Researcher: The target is AP-1 complex subunit gamma-1 isoform X1 from Zeugodacus cucurbitae: MDRNPQGPILTVLNKNDLLVQLVPVRRNDHLQIFMTTTNNSPTTLEEYICQAAVPRAFSLQMLSPSAMVLPPGGVITQELRVVSTSNAILRMRLRILYTVDGQLVVEQTEVTGFPDAALE

The starting nanobody, numbered sequentially, is: QVQLVESGGGLVQAGGSLRLSCAASGRTSRLKIMGWFRQAQGKEREFVATIAMTENIMYYTNSVKGRFTISRDDATNTVYLQMNSLKPEDTAIYYCAAGTSLRLIFGSRSDEYDYWGQGTQVTVSS

Predicted complex (target, then binder):
Amino acid sequence: MDRNPQGPILTVLNKNDLLVQLVPVRRNDHLQIFMTTTNNSPTTLEEYICQAAVPRAFSLQMLSPSAMVLPPGGVITQELRVVSTSNAILRMRLRILYTVDGQLVVEQTEVTGFPDAALE
Amino acid sequence: QVQLVESGGGLVQAGGSLRLSCAASGRTSRLKIMGWFRQAQGKEREFVATIAMTENIMYYTNSVKGRFTISRDDATNTVYLQMNSLKPEDTAIYYCAAGTSLRLIFGSRSDEYDYWGQGTQVTVSS
């Protein structure tokens, strides 16, 4: 984190020595989300992709991840931006995909607890 | 059986703007995703931006953040790419692409798309 962000760290996956965390930061007109994916395993993960979805009351922009190959001890960063058109509570579905030793792994989770629950 | 027609390409000076349009016609009710790829001379085709057709989800390559905006007009099945602050490295043939399924890899791979336009040239001079 380059700047001391205001939001709590949300751990959205901690499985198979893979740690995925979100740090939401409220900006004037959007919620900026910094995602980090850390590979604590001894194996290289390949073809890394994160898919995200939000309710229709929100608009989601995703940037490409910093890499799609994640060696042992490596970290991938990815930025998301959410804009609300209402005062609904933000819920986000994440699907994390990667390949280990030629095998596809798919993990899906729903994330809640964003600090800007009153975000419009 | 979907046809994609691009427009809006051309020659522009660095720092300038262009707006690309892609109109989809035919059996468009099955389209789930539309987007833009580009291919510079001597390089492989690369992902630029995509938009879901039924949700407000957009995906961008990092090199265009803050400069390019993808949008759609549902009434006309048209997708736009607004390109601002253009750089010579944005010079390429820009292709519209459309797909009928959302696959596990959202938007960024060319093999996820079933239909392609013929491309429109964008040239950014210094």

Modeller: Every complex described here is a model, and every binding outcome is predicted from it, not measured.

Researcher: What do nanobody substitutions p.Thr54Trp, p.Ile57Val and p.Ile105Thr do? Thr54's backbone hydrogen-bonds to target Arg56, Ile57 rests against target Ala53 and Leu60, and Ile105 grazes target Gln51.

Modeller: Predicted affinity decreases sharply. No reliable binding arrangement emerges, so contacts cannot explain the loss.

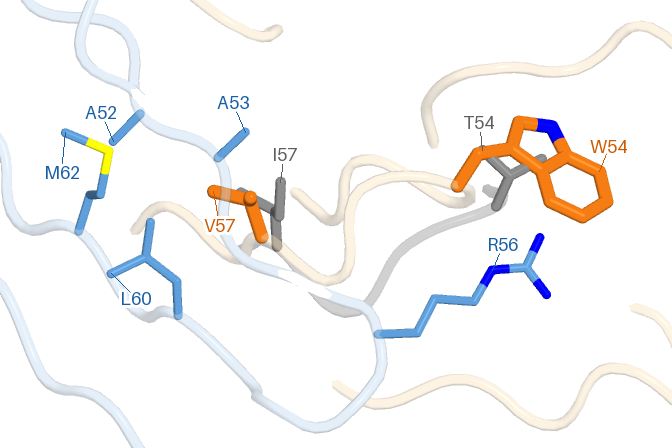
Substitutions p.Ile57Val and p.Thr54Trp, old side chains gray and new orange, with target Ala53, Arg56 and Leu60 in blue. Throughout, dashed lines are the polar contacts of just the one model drawn; the text follows the consensus of the predictions, so the two can differ.

Researcher: What about p.Thr54Ile, p.Leu104Asp and p.Phe106Asn? Thr54 bonds to target Arg56, binder Leu104 brushes target Ile49 and Gln51, and Phe106 leans on that glutamine.

Modeller: This candidate badly underperforms the start in silico. Its placement is uncertain, though aspartate may be costly beside hydrophobic target Ile49.

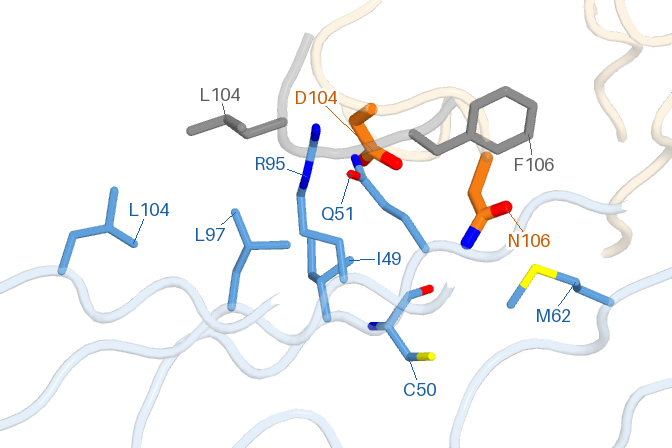
Substitutions p.Phe106Asn and p.Leu104Asp, overlaid on the earlier pose, with target Ile49 and Gln51.

Researcher: And p.Thr54Trp with p.Asn56Tyr? Besides Thr54's bond to target Arg56, Asn56 touches target Ser59 and pairs backbones with target Leu60.

Modeller: Together they are predicted to impair binding severely. No convincing complex forms; the larger rings may crowd this part of CDR2.

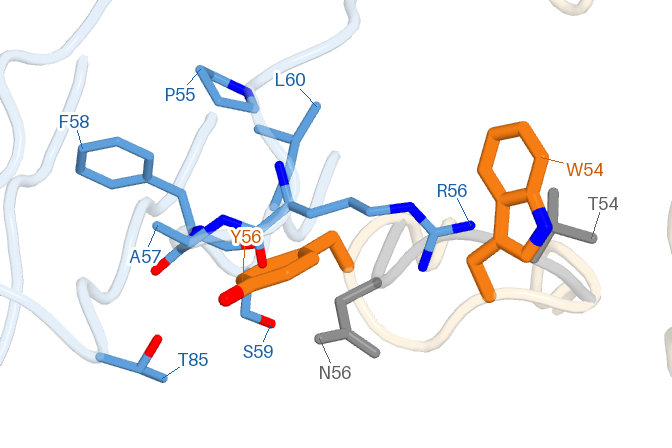
Substitutions p.Asn56Tyr and p.Thr54Trp, overlaid on the earlier pose, with target Arg56, Ser59 and Leu60.

Researcher: How do p.Ala52Pro, p.Phe106Asn and p.Ser108Phe fare? Of the old residues, only Phe106 has a steady partner, target Gln51.

Modeller: Predicted affinity increases greatly, making this the baseline. Phe108 lies against target Leu63, Ser64, Pro65 and Met68, Asn106 meets target Ile49, and Pro52 has no lasting contact. Covering that largely hydrophobic patch plausibly helps, though no substitution is isolated.

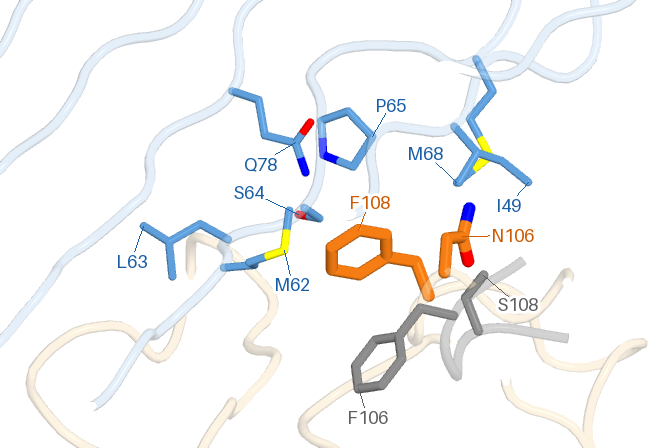
Substitutions p.Phe106Asn and p.Ser108Phe with target Ile49, Leu63, Pro65 and Met68.

Researcher: What about p.Arg103Ser and p.Arg109Tyr? These arginines only graze target Gln51 and Met68, respectively.

Modeller: In silico, the pair underperforms the baseline by a wide margin. There is no dependable pose, and such faint original contacts do not explain why.

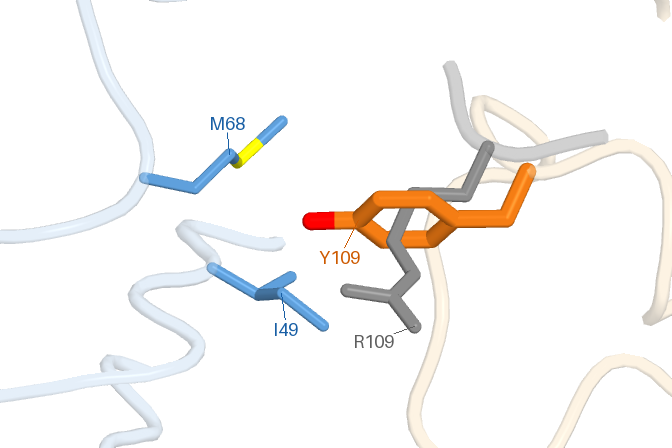
Substitution p.Arg109Tyr with target Ile49 and Met68.

Researcher: And p.Thr100Val with p.Ile105Lys? Thr100 has no steady partner, while Ile105 brushes target Gln51.

Modeller: They are predicted to improve binding, and both carry forward. Lys105 hydrogen-bonds to target Gln51 through its backbone, while Val100 makes no stable contact. The benefit may therefore come from how the loop sits.

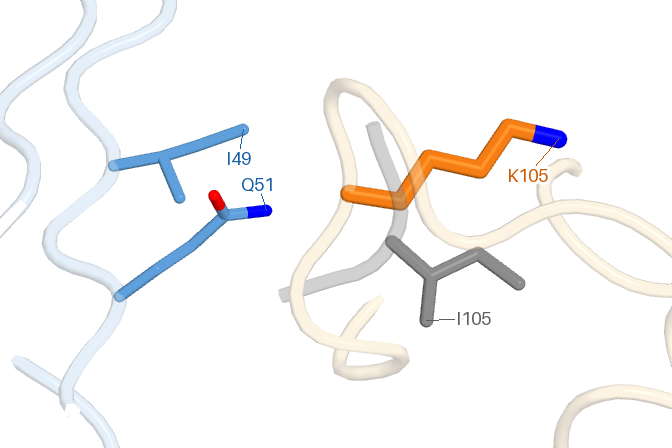
Substitution p.Ile105Lys with target Ile49 and Gln51.

Researcher: What follows from p.Leu104Asn, p.Ser110Arg and p.Glu112Ala? Binder Leu104 now touches target Leu97; the others lack steady contacts.

Modeller: This candidate outperforms the baseline in silico and replaces it. Asn104 still touches target Leu97, and Arg110 and Ala112 remain unengaged. Phe108 gains target Met62 and Arg109 gains target Ile49, suggesting that CDR3 settles closer.

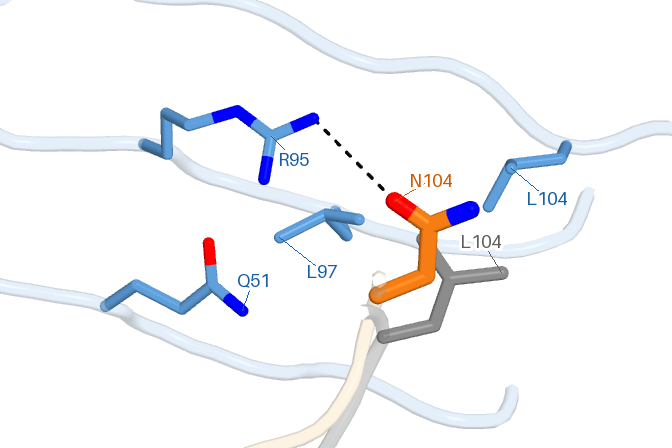
Substitution p.Leu104Asn with target Arg95 and Leu97.

Researcher: How about p.Asn56Ser, p.Met58Gln and p.Phe108Tyr? Asn56 contacts target Ser59 and Leu60, Met58 pairs backbones with target Leu60 and Met62, and Phe108 covers target Met62 through Pro65.

Modeller: Predicted affinity decreases steeply. The backbone pairing survives, but Ser56 loses target Ser59 while bonding to target Phe58's backbone. Tyr108 trades target Met62 and Leu63 for Met68 and a hydrogen bond to Gln78. The new contacts may not repay the lost packing.

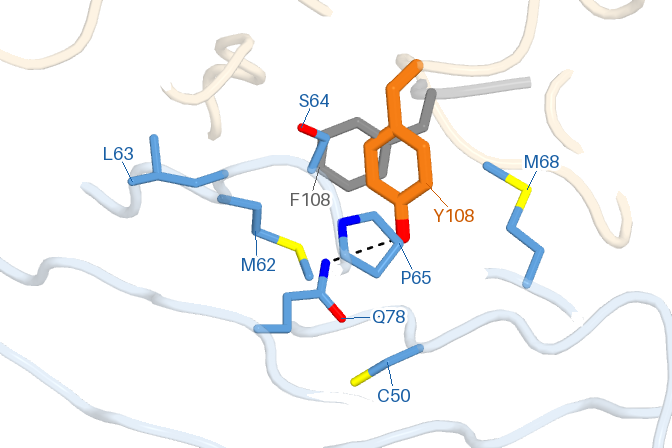
Substitution p.Phe108Tyr with target Met62, Leu63, Met68 and Gln78.

Researcher: And p.Asn56Thr, p.Asn104Ser and p.Asn106Tyr? On the target, the first asparagine contacts Ser59 and Leu60, the second Leu97, and the third Ile49 and the Cys50 backbone.

Modeller: The combination is predicted to impair binding heavily. The nanobody cannot be placed reliably; perhaps tyrosine is too large for Asn106's site.

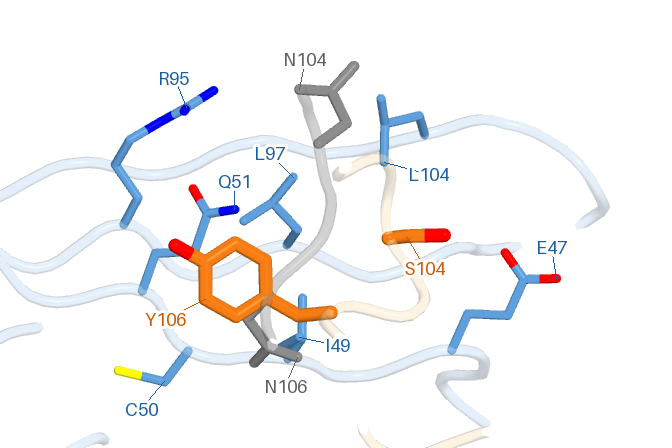
Substitutions p.Asn106Tyr and p.Asn104Ser with target Ile49, Cys50 and Leu97.

Researcher: What of p.Asn56Gln, p.Asn106Leu and p.Arg109Ser? Both asparagines have those same partners, and Arg109 rests on target Ile49 and Met68.

Modeller: Predicted affinity decreases markedly, with no trustworthy pose. Leucine cannot reproduce Asn106's side-chain hydrogen bond to target Cys50, which is one possible contributor.

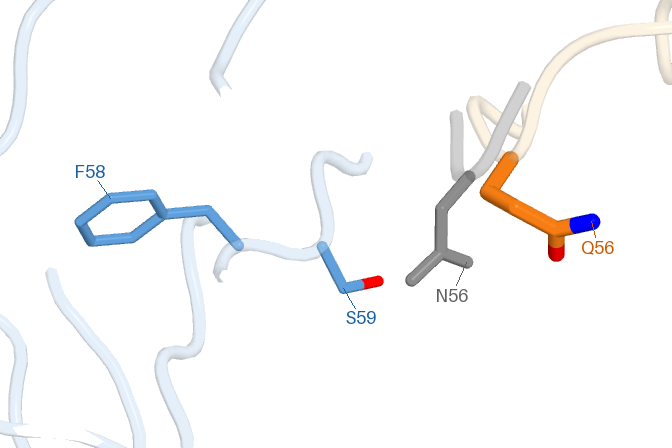
Substitution p.Asn56Gln with target Phe58 and Ser59.

Researcher: What happens with p.Asn56Ser, p.Lys105Arg and p.Phe108Leu? The old residues contact target Ser59 and Leu60, Gln51, and Met62 through Pro65, respectively.

Modeller: The candidate strongly underperforms in silico. Backbone bonds persist, but Ser56 loses target Ser59, and Leu108 shifts to target Ile49, Pro65 and Met68. Binder Arg103 also approaches target Arg95, so charge repulsion may compound the altered packing.

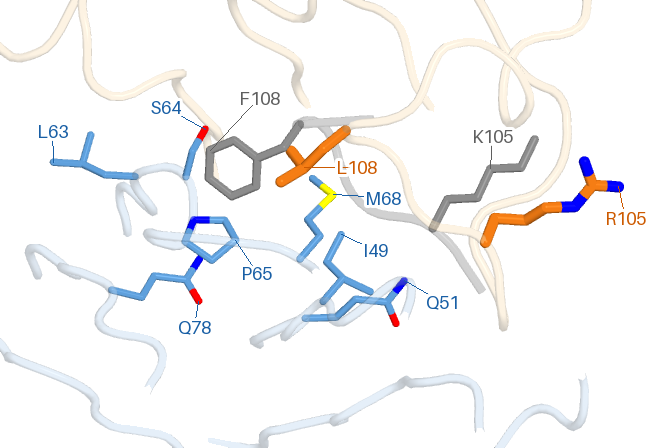
Substitutions p.Phe108Leu and p.Lys105Arg with target Ile49, Gln51, Pro65 and Met68.

Researcher: And p.Asn56Gln, p.Ile57Phe and p.Phe108Val? Ile57 sits against target Leu60 and Met62, with Asn56 and Phe108 placed as before.

Modeller: These are predicted to impair binding greatly. The pose is unresolved, but extra bulk could disturb CDR2, and valine would probably cover less surface than Phe108.

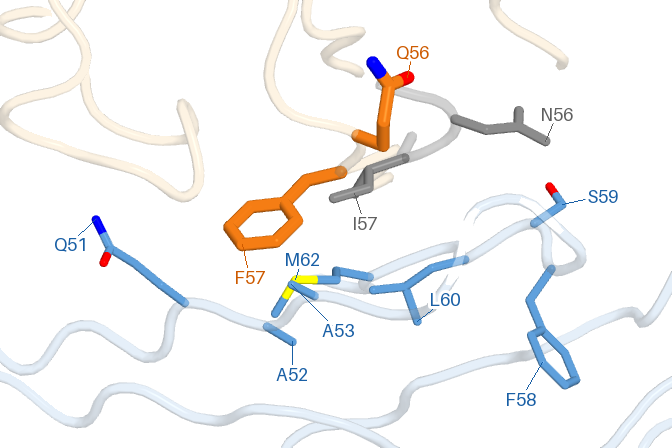
Substitutions p.Ile57Phe and p.Asn56Gln, overlaid on the earlier pose, with target Ser59, Leu60 and Met62.

Researcher: How do p.Ile57Thr, p.Asn106Thr and p.Phe108Glu compare? The old residues touch target Leu60 and Met62, Ile49 and Cys50, and Met62 through Pro65, respectively.

Modeller: Predicted affinity decreases sharply. Thr57 bonds to target Ala52's backbone and Glu108 to target Ser64, yet both lose target Met62. Thr106 lacks the bond to target Cys50, and binder Asn62 loses bonds to target Ser64. Polar groups seem a poor exchange for hydrophobic packing here.

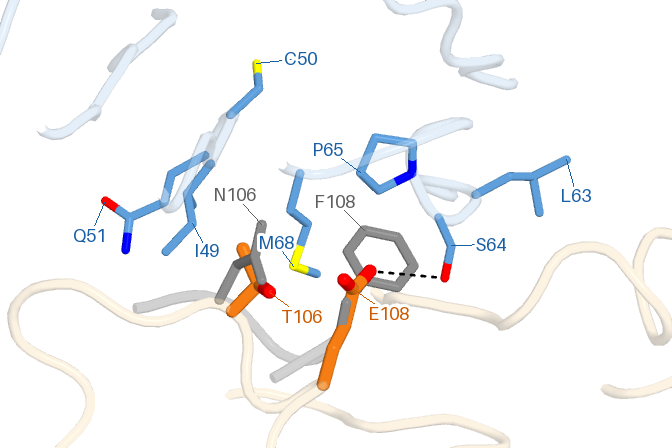
Substitutions p.Phe108Glu and p.Asn106Thr with target Ile49, Cys50, Ser64 and Met68.

Researcher: What about p.Leu102Lys and p.Gly107Pro? Leu102's backbone bonds to target Gln51, while Gly107 has no regular partner.

Modeller: Predicted affinity increases, and both join the baseline. Lys102 only skims target Gln51, Lys105 loses its bond there, and Pro107 makes no steady contact. Asn106 gains target Met68 as Arg109 leaves target Ile49. These contacts hardly explain the gain; proline may stiffen the loop favorably.

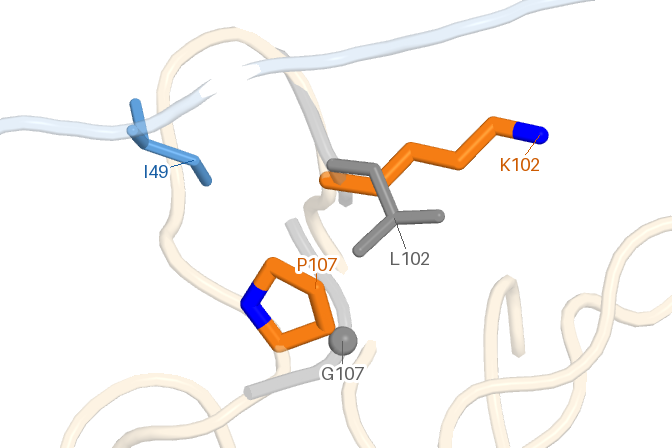
Substitutions p.Leu102Lys and p.Gly107Pro with target Ile49.

Researcher: And p.Met58Leu with p.Asn104Glu? Met58 pairs backbones with target Leu60 and Met62 and touches target Gln61. Asn104 hydrogen-bonds to target Arg95 and touches target Leu97.

Modeller: Predicted affinity is essentially unchanged, so the baseline stays. Leu58 keeps the same contacts, while Glu104 forms a salt bridge with target Arg95 but leaves target Leu97, possibly an even trade.

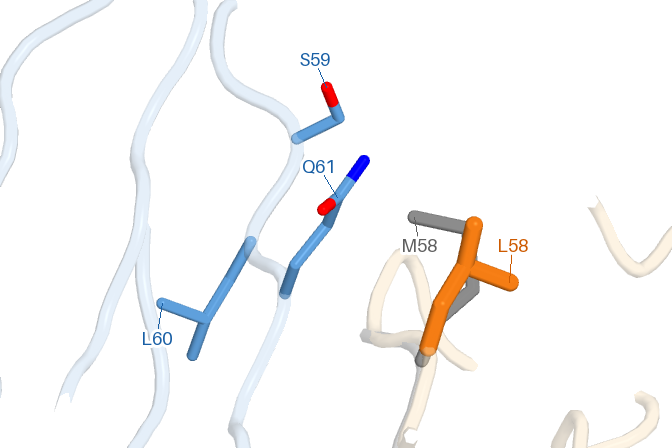
Substitution p.Met58Leu with target Leu60 and Gln61.

Researcher: Which design is best overall?

Modeller: The baseline that acquires p.Leu102Lys and p.Gly107Pro, which far outperforms the start in silico and has a confidently modelled interface: QVQLVESGGGLVQAGGSLRLSCAASGRTSRLKIMGWFRQAQGKEREFVATIPMTENIMYYTNSVKGRFTISRDDATNTVYLQMNSLKPEDTAIYYCAAGVSKRNKNPFRRDAYDYWGQGTQVTVSS

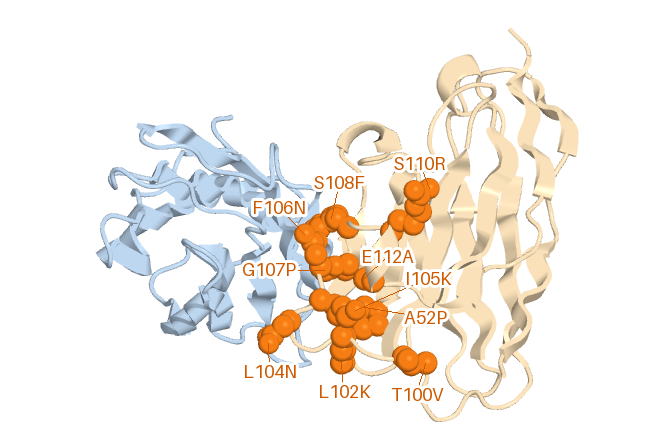
The final complex, target pale blue and binder pale orange, with side chains that differ from the start as orange spheres.

Researcher: What does this target want from a binder?

Modeller: The predictions favor a strand-like backbone pairing of binder Asn56, Met58 and Tyr60 with target Leu60, Met62 and Ser64. Binder Ile57 and Tyr59 add hydrophobic packing, Asn62 hydrogen-bonds to target Ser64, and Lys65 forms a salt bridge with target Glu79. Leucine appears tolerable at binder position 58.

In CDR3, they favor phenylalanine at 108 over target Met62 through Pro65 and Met68, and a compact asparagine at 106 beside target Ile49 and Met68. Arg109 also rests on that methionine, while position 104 suits a polar partner for target Arg95.

They disfavor combinations that replace binder Asn56, Ile57 or Phe108, enlarge Thr54, or remove Asn106 or Arg109. Each comes with other substitutions, so individual blame remains an inference. Context matters too: p.Phe106Asn appears in both a large predicted loss and a large predicted gain.